Researcher: The target is a DUF1273 domain-containing protein from Eubacteriales: MKKLFYNTNIESLNYKGGNRKLDHTYYNACCFLGHRKIEASQELKDRLYKAIEMLITDKKVTSFLFGSKSQFDTLCHAIVTKLKEKYTYLERIYVRAEFPYIDEHYKEYLSKSYEDTYYPDKILKAGRAVYIERNYEKINKSNFCIIYYNKKYMPPKRKQSKNQVAFYQPNSGTKLAYDYAIKKGLEMINVFI

The starting minibinder has 63 residues: MKLSEMKKILKKKIKSAKNEEERKKRLDLLPEVEDLLESANPDSPHNIHVRPMIERAVKKLEK

Where do they meet?

Modeller: Binder helices 2 and 3 and their connecting loop cover the target's aromatic F99, Y106, Y109 and Y131, with binder E32 and D35 forming salt bridges to target K69. Every structure and outcome here reflects a computed picture of the interface, not a measurement.

Researcher: What comes of D to V at position 28 and A to K at 40?

Modeller: Predicted affinity is lower. Originally, D28 in helix 2 grazes target P100, and loop residue A40 lies against target R36 and K37. Lysine might repel those, but this design has no reliable placement to confirm it.

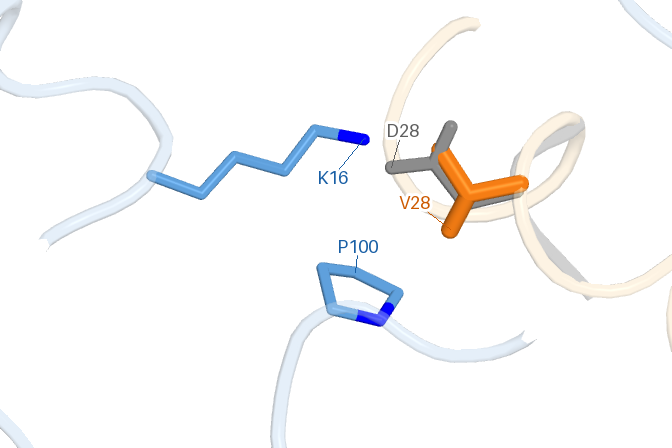
D to V at 28, overlaid on the earlier pose, with the old side chain gray, the new orange, and target K16 and P100 blue. Each close-up shows one of several predicted models, with close polar atoms joined by dashes; a bond that most other predictions lack is treated as absent in the text.

Researcher: And P to F at position 31, with N to D at 41?

Modeller: Predicted binding is about unchanged. Either side chain at 31, in helix 2, touches target G127. In the loop, D41 still meets target Q71 but loses asparagine's hydrogen bonds to T74 and the K69 backbone. Binder M53 gains contact with target Y101.

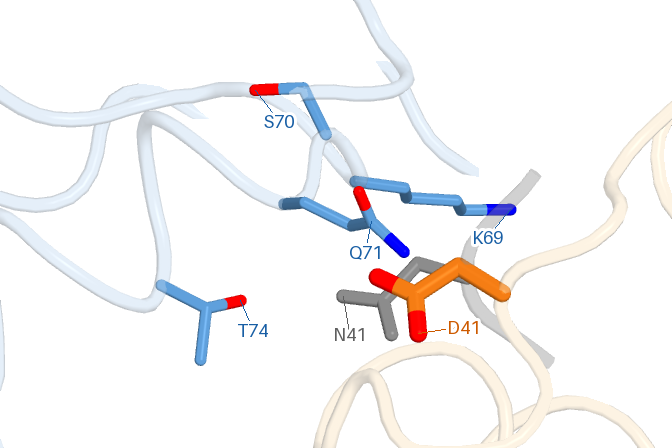
N to D at 41, beside target K69, S70, Q71 and T74.

Researcher: What about P to H at position 31, M to Y at 53 and I to V at 54?

Modeller: Predicted binding is far weaker, with no dependable pose. In helix 3, M53 normally nestles among target F99, I102, D103 and Y106, and I54 also meets F99. Reshaping both may spoil that fit, though H31 could contribute.

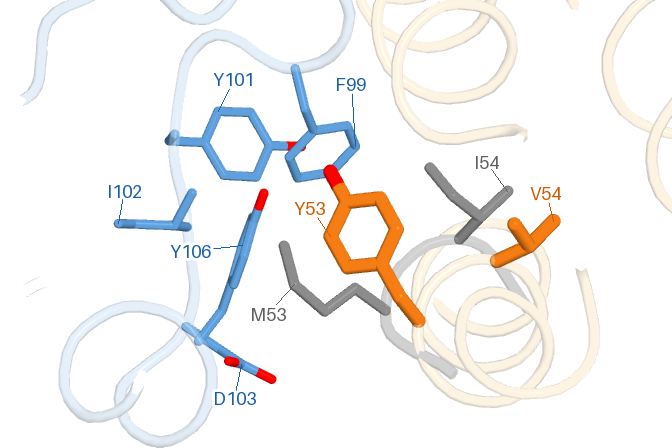
M to Y at 53 and I to V at 54, overlaid on the earlier pose near target F99, I102 and Y106.

Researcher: How about D to Q at position 35 and H to V at 46?

Modeller: They give much lower predicted affinity and an uncertain placement. Glutamine lacks the charge that pairs with target K69, and valine in helix 3 cannot make histidine's hydrogen bonds to target Y106 and Y114. Either loss could matter.

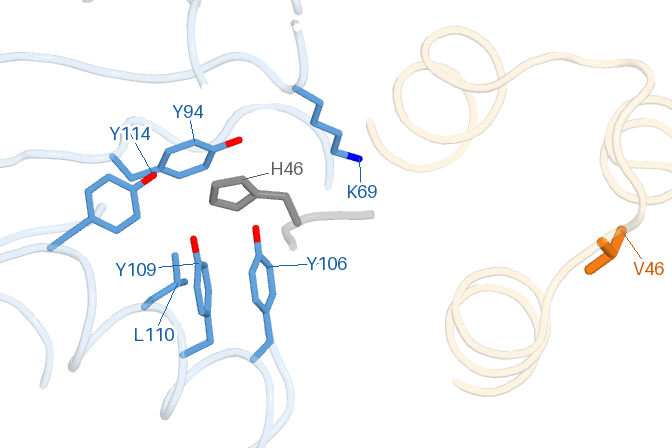
H to V at 46, overlaid on the earlier pose among target K69, Y94, Y106 and Y114.

Researcher: And P to L at position 31, with D to E at 35?

Modeller: Predicted affinity holds about level. L31 reaches beyond target G127 to R128 and Y131, while the longer acid at 35 trades target K69 for salt bridges with R36 and R128.

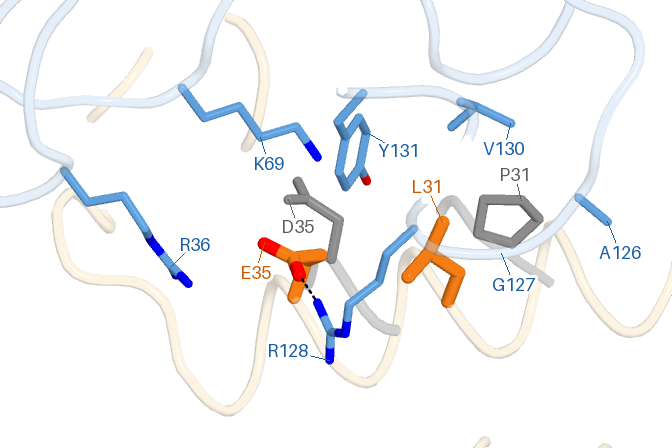
P to L at 31 and D to E at 35, with target R36, K69, R128 and Y131.

Researcher: What does D to E at position 35 do alone?

Modeller: Predicted binding is much weaker, and no trustworthy pose emerges. Leucine at 31 therefore appears to compensate for glutamate, perhaps through its extra packing. The starting design remains the current lead.

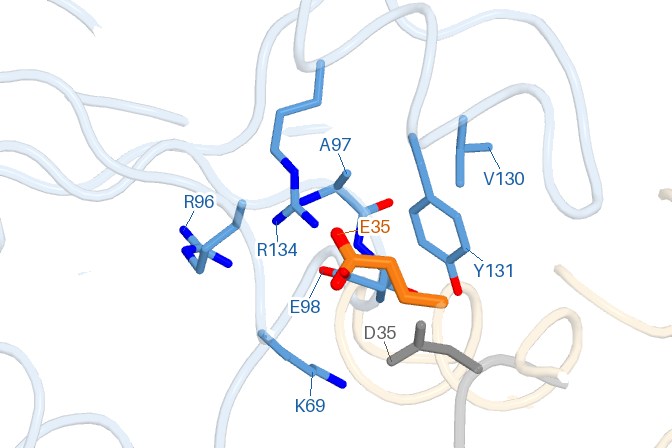
D to E at 35, overlaid on the earlier pose near target K69 and Y131.

Researcher: What about D to H at position 28, D to E at 35 and A to G at 40?

Modeller: Predicted affinity is higher, making this the current lead. H28 rests against target F99 and P100, E35 pairs with target R36 and R128, and G40 only brushes target K37 and Q71. Added ring packing or a more flexible loop may accommodate the glutamate, but their effects cannot be separated.

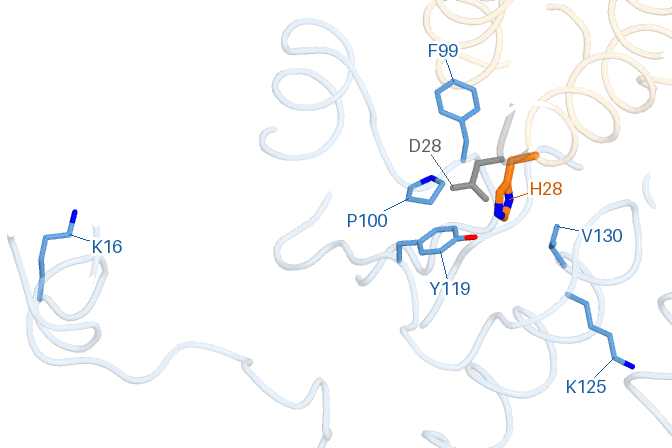
D to H at 28, near target F99 and P100.

Researcher: From there, V to H at position 50?

Modeller: Predicted binding is similar, so valine stays. This helix 3 position keeps target Y106 and adds E98. Binder H49 gains a hydrogen bond to target H105 while binder E32 loses one to Y131, possibly an even trade.

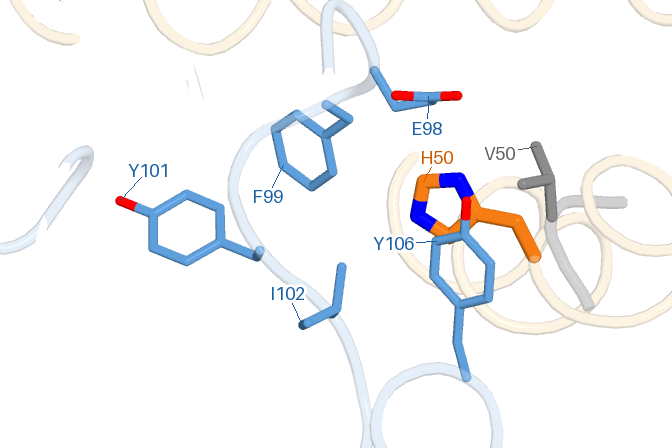
V to H at 50, beside target E98, F99 and Y106.

Researcher: And P to E at position 31, G to H at 40 and P to V at 45?

Modeller: Predicted affinity is far lower, without a credible pose. In the current lead, P31 meets target G127 and Y131, and P45 in helix 3 meets target Y109. Charge at 31, bulk in the loop or lost proline rigidity could each be responsible.

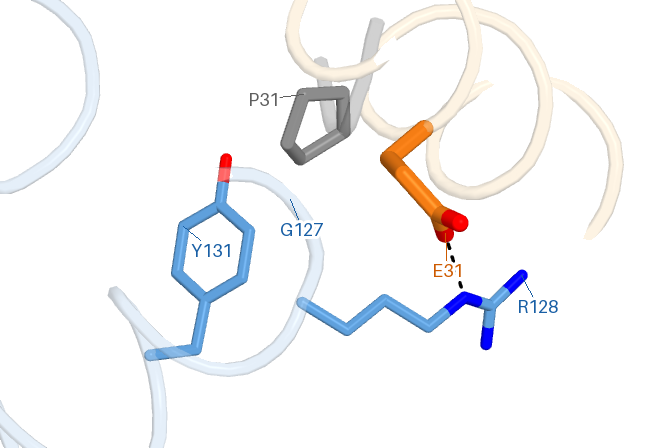
P to E at 31, with target G127, R128 and Y131.

Researcher: What about L to F at position 29?

Modeller: There is little change in predicted affinity, and leucine stays. Both side chains reach target F99 from helix 2, and although binder V50 now touches F99 too, the ring brings no evident advantage.

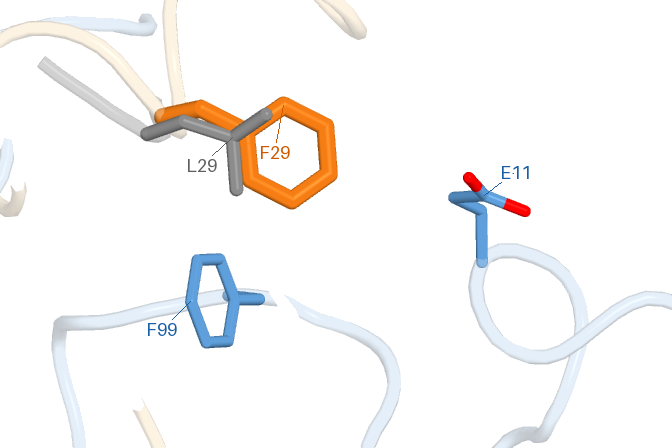
L to F at 29, near target E11 and F99.

Researcher: How do K to E at position 25 and P to F at 31 fare?

Modeller: Predicted binding is stronger, and both substitutions join the current lead. In helix 2, K25 has no steady partner, whereas E25 hydrogen bonds to the target's M1 backbone. F31 covers target G127 and Y131 and adds R128. Binder N41 also gains a hydrogen bond to the target's S70 backbone. Neither substitution can take sole credit.

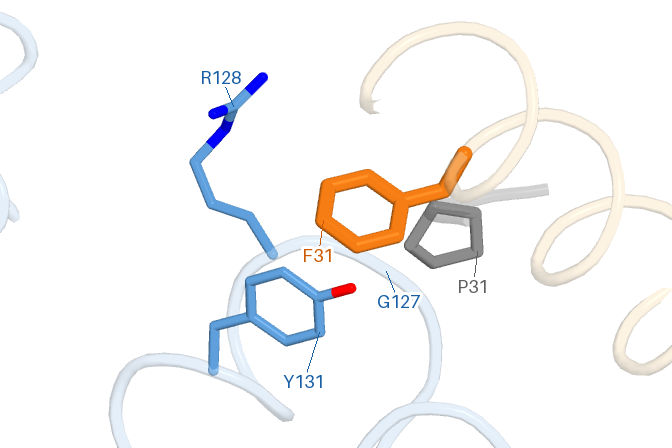
P to F at 31, against target G127, R128 and Y131.

Researcher: And M to V at position 53?

Modeller: Predicted affinity is lower. Valine keeps target F99 and picks up Y101 but loses I102, D103 and Y106, suggesting that this patch suits methionine's long, flexible chain.

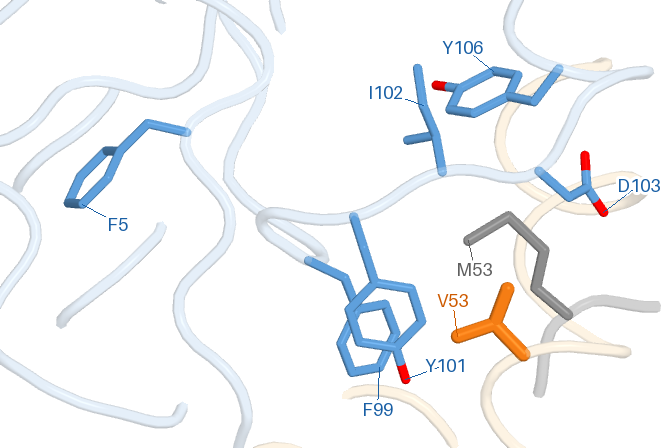
M to V at 53, among target F99, Y101, I102, D103 and Y106.

Researcher: What about E to K at position 38, G to N at 40 and N to R at 47?

Modeller: Much weaker predicted binding follows, with the placement unresolved. Beforehand, E38 in helix 2 pairs with target R36, the G40 backbone hydrogen bonds to target Q71, and N47 in helix 3 to target K69. New positive charges facing R36 and K69 plausibly cause repulsion.

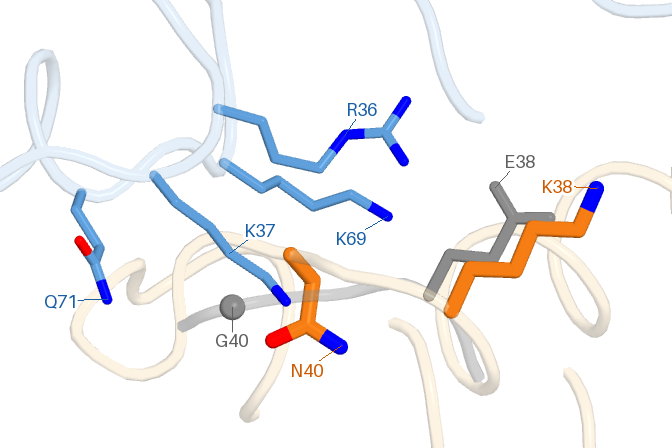
E to K at 38 and G to N at 40, overlaid on the earlier pose near target R36, K37 and Q71.

Researcher: What does V to H at position 50 do in the current lead?

Modeller: Here predicted affinity is higher, and histidine is kept. It retains valine's contacts with target E98 and Y106, adds F99 and hydrogen bonds to Y106, although binder L29 leaves F99. The earlier H50 design lacks that bond, so E25 and F31 may indirectly help position the ring.

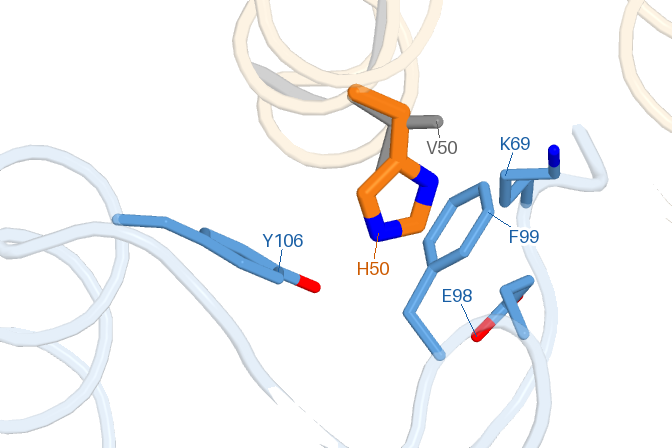
V to H at 50, with target K69, E98, F99 and Y106.

Researcher: And E to D at position 32, with A to H at 57?

Modeller: Predicted binding is far weaker, and the binder shifts. The shorter acid in helix 2 loses the salt bridge to target K69, H57 in helix 3 newly touches target F99, and binder H28 loses its hydrogen bonds to the target backbone at E98 and G127. Either shorter reach or added bulk might drive the shift.

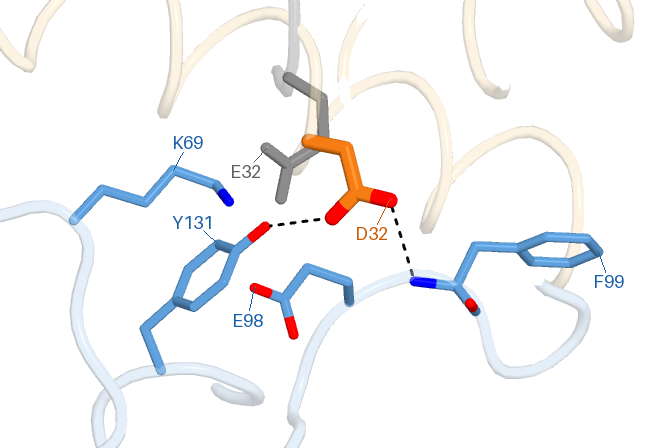
E to D at 32, beside target K69, E98, F99 and Y131.

Researcher: Which design is best overall?

Modeller: The one carrying E25, H28, F31, E35, G40 and H50, with far higher predicted affinity than the start: MKLSEMKKILKKKIKSAKNEEERKERLHLLFEVEELLESGNPDSPHNIHHRPMIERAVKKLEK

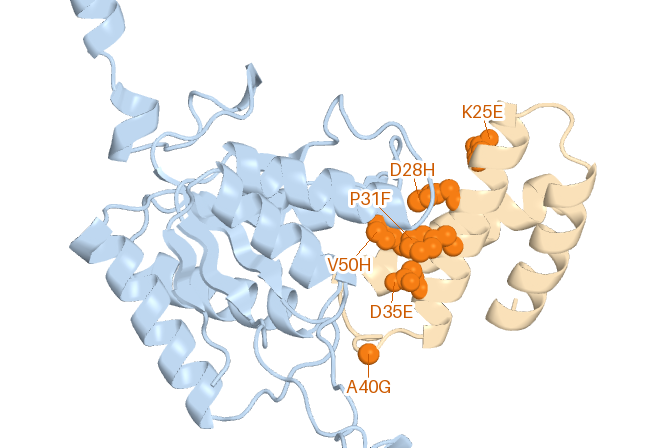
The whole final complex, target pale blue and binder pale orange, with side chains that differ from the start as orange spheres.

Researcher: What does this target want from a binder?

Modeller: In helix 2, the predictions favor H28 hydrogen bonding to the target backbone, a large hydrophobic residue at 31 over target Y131, and E32 reaching target K69. The favored loop pairs a small G40 with a polar N41. In helix 3, H46 and H50 both pack against and hydrogen bond to target Y106, hydrophobic M53 and I54 cover target F99, and R56 pairs with target D103. Several of these preferences rest only on contacts or grouped substitutions.

The predictions disfavor valine at 53 and E35 introduced alone and, less certainly, shortening E32, removing H46, or placing positive charges near the target's R36, K37 and K69. As positions 35 and 50 show, a substitution's predicted value depends on the rest of the binder.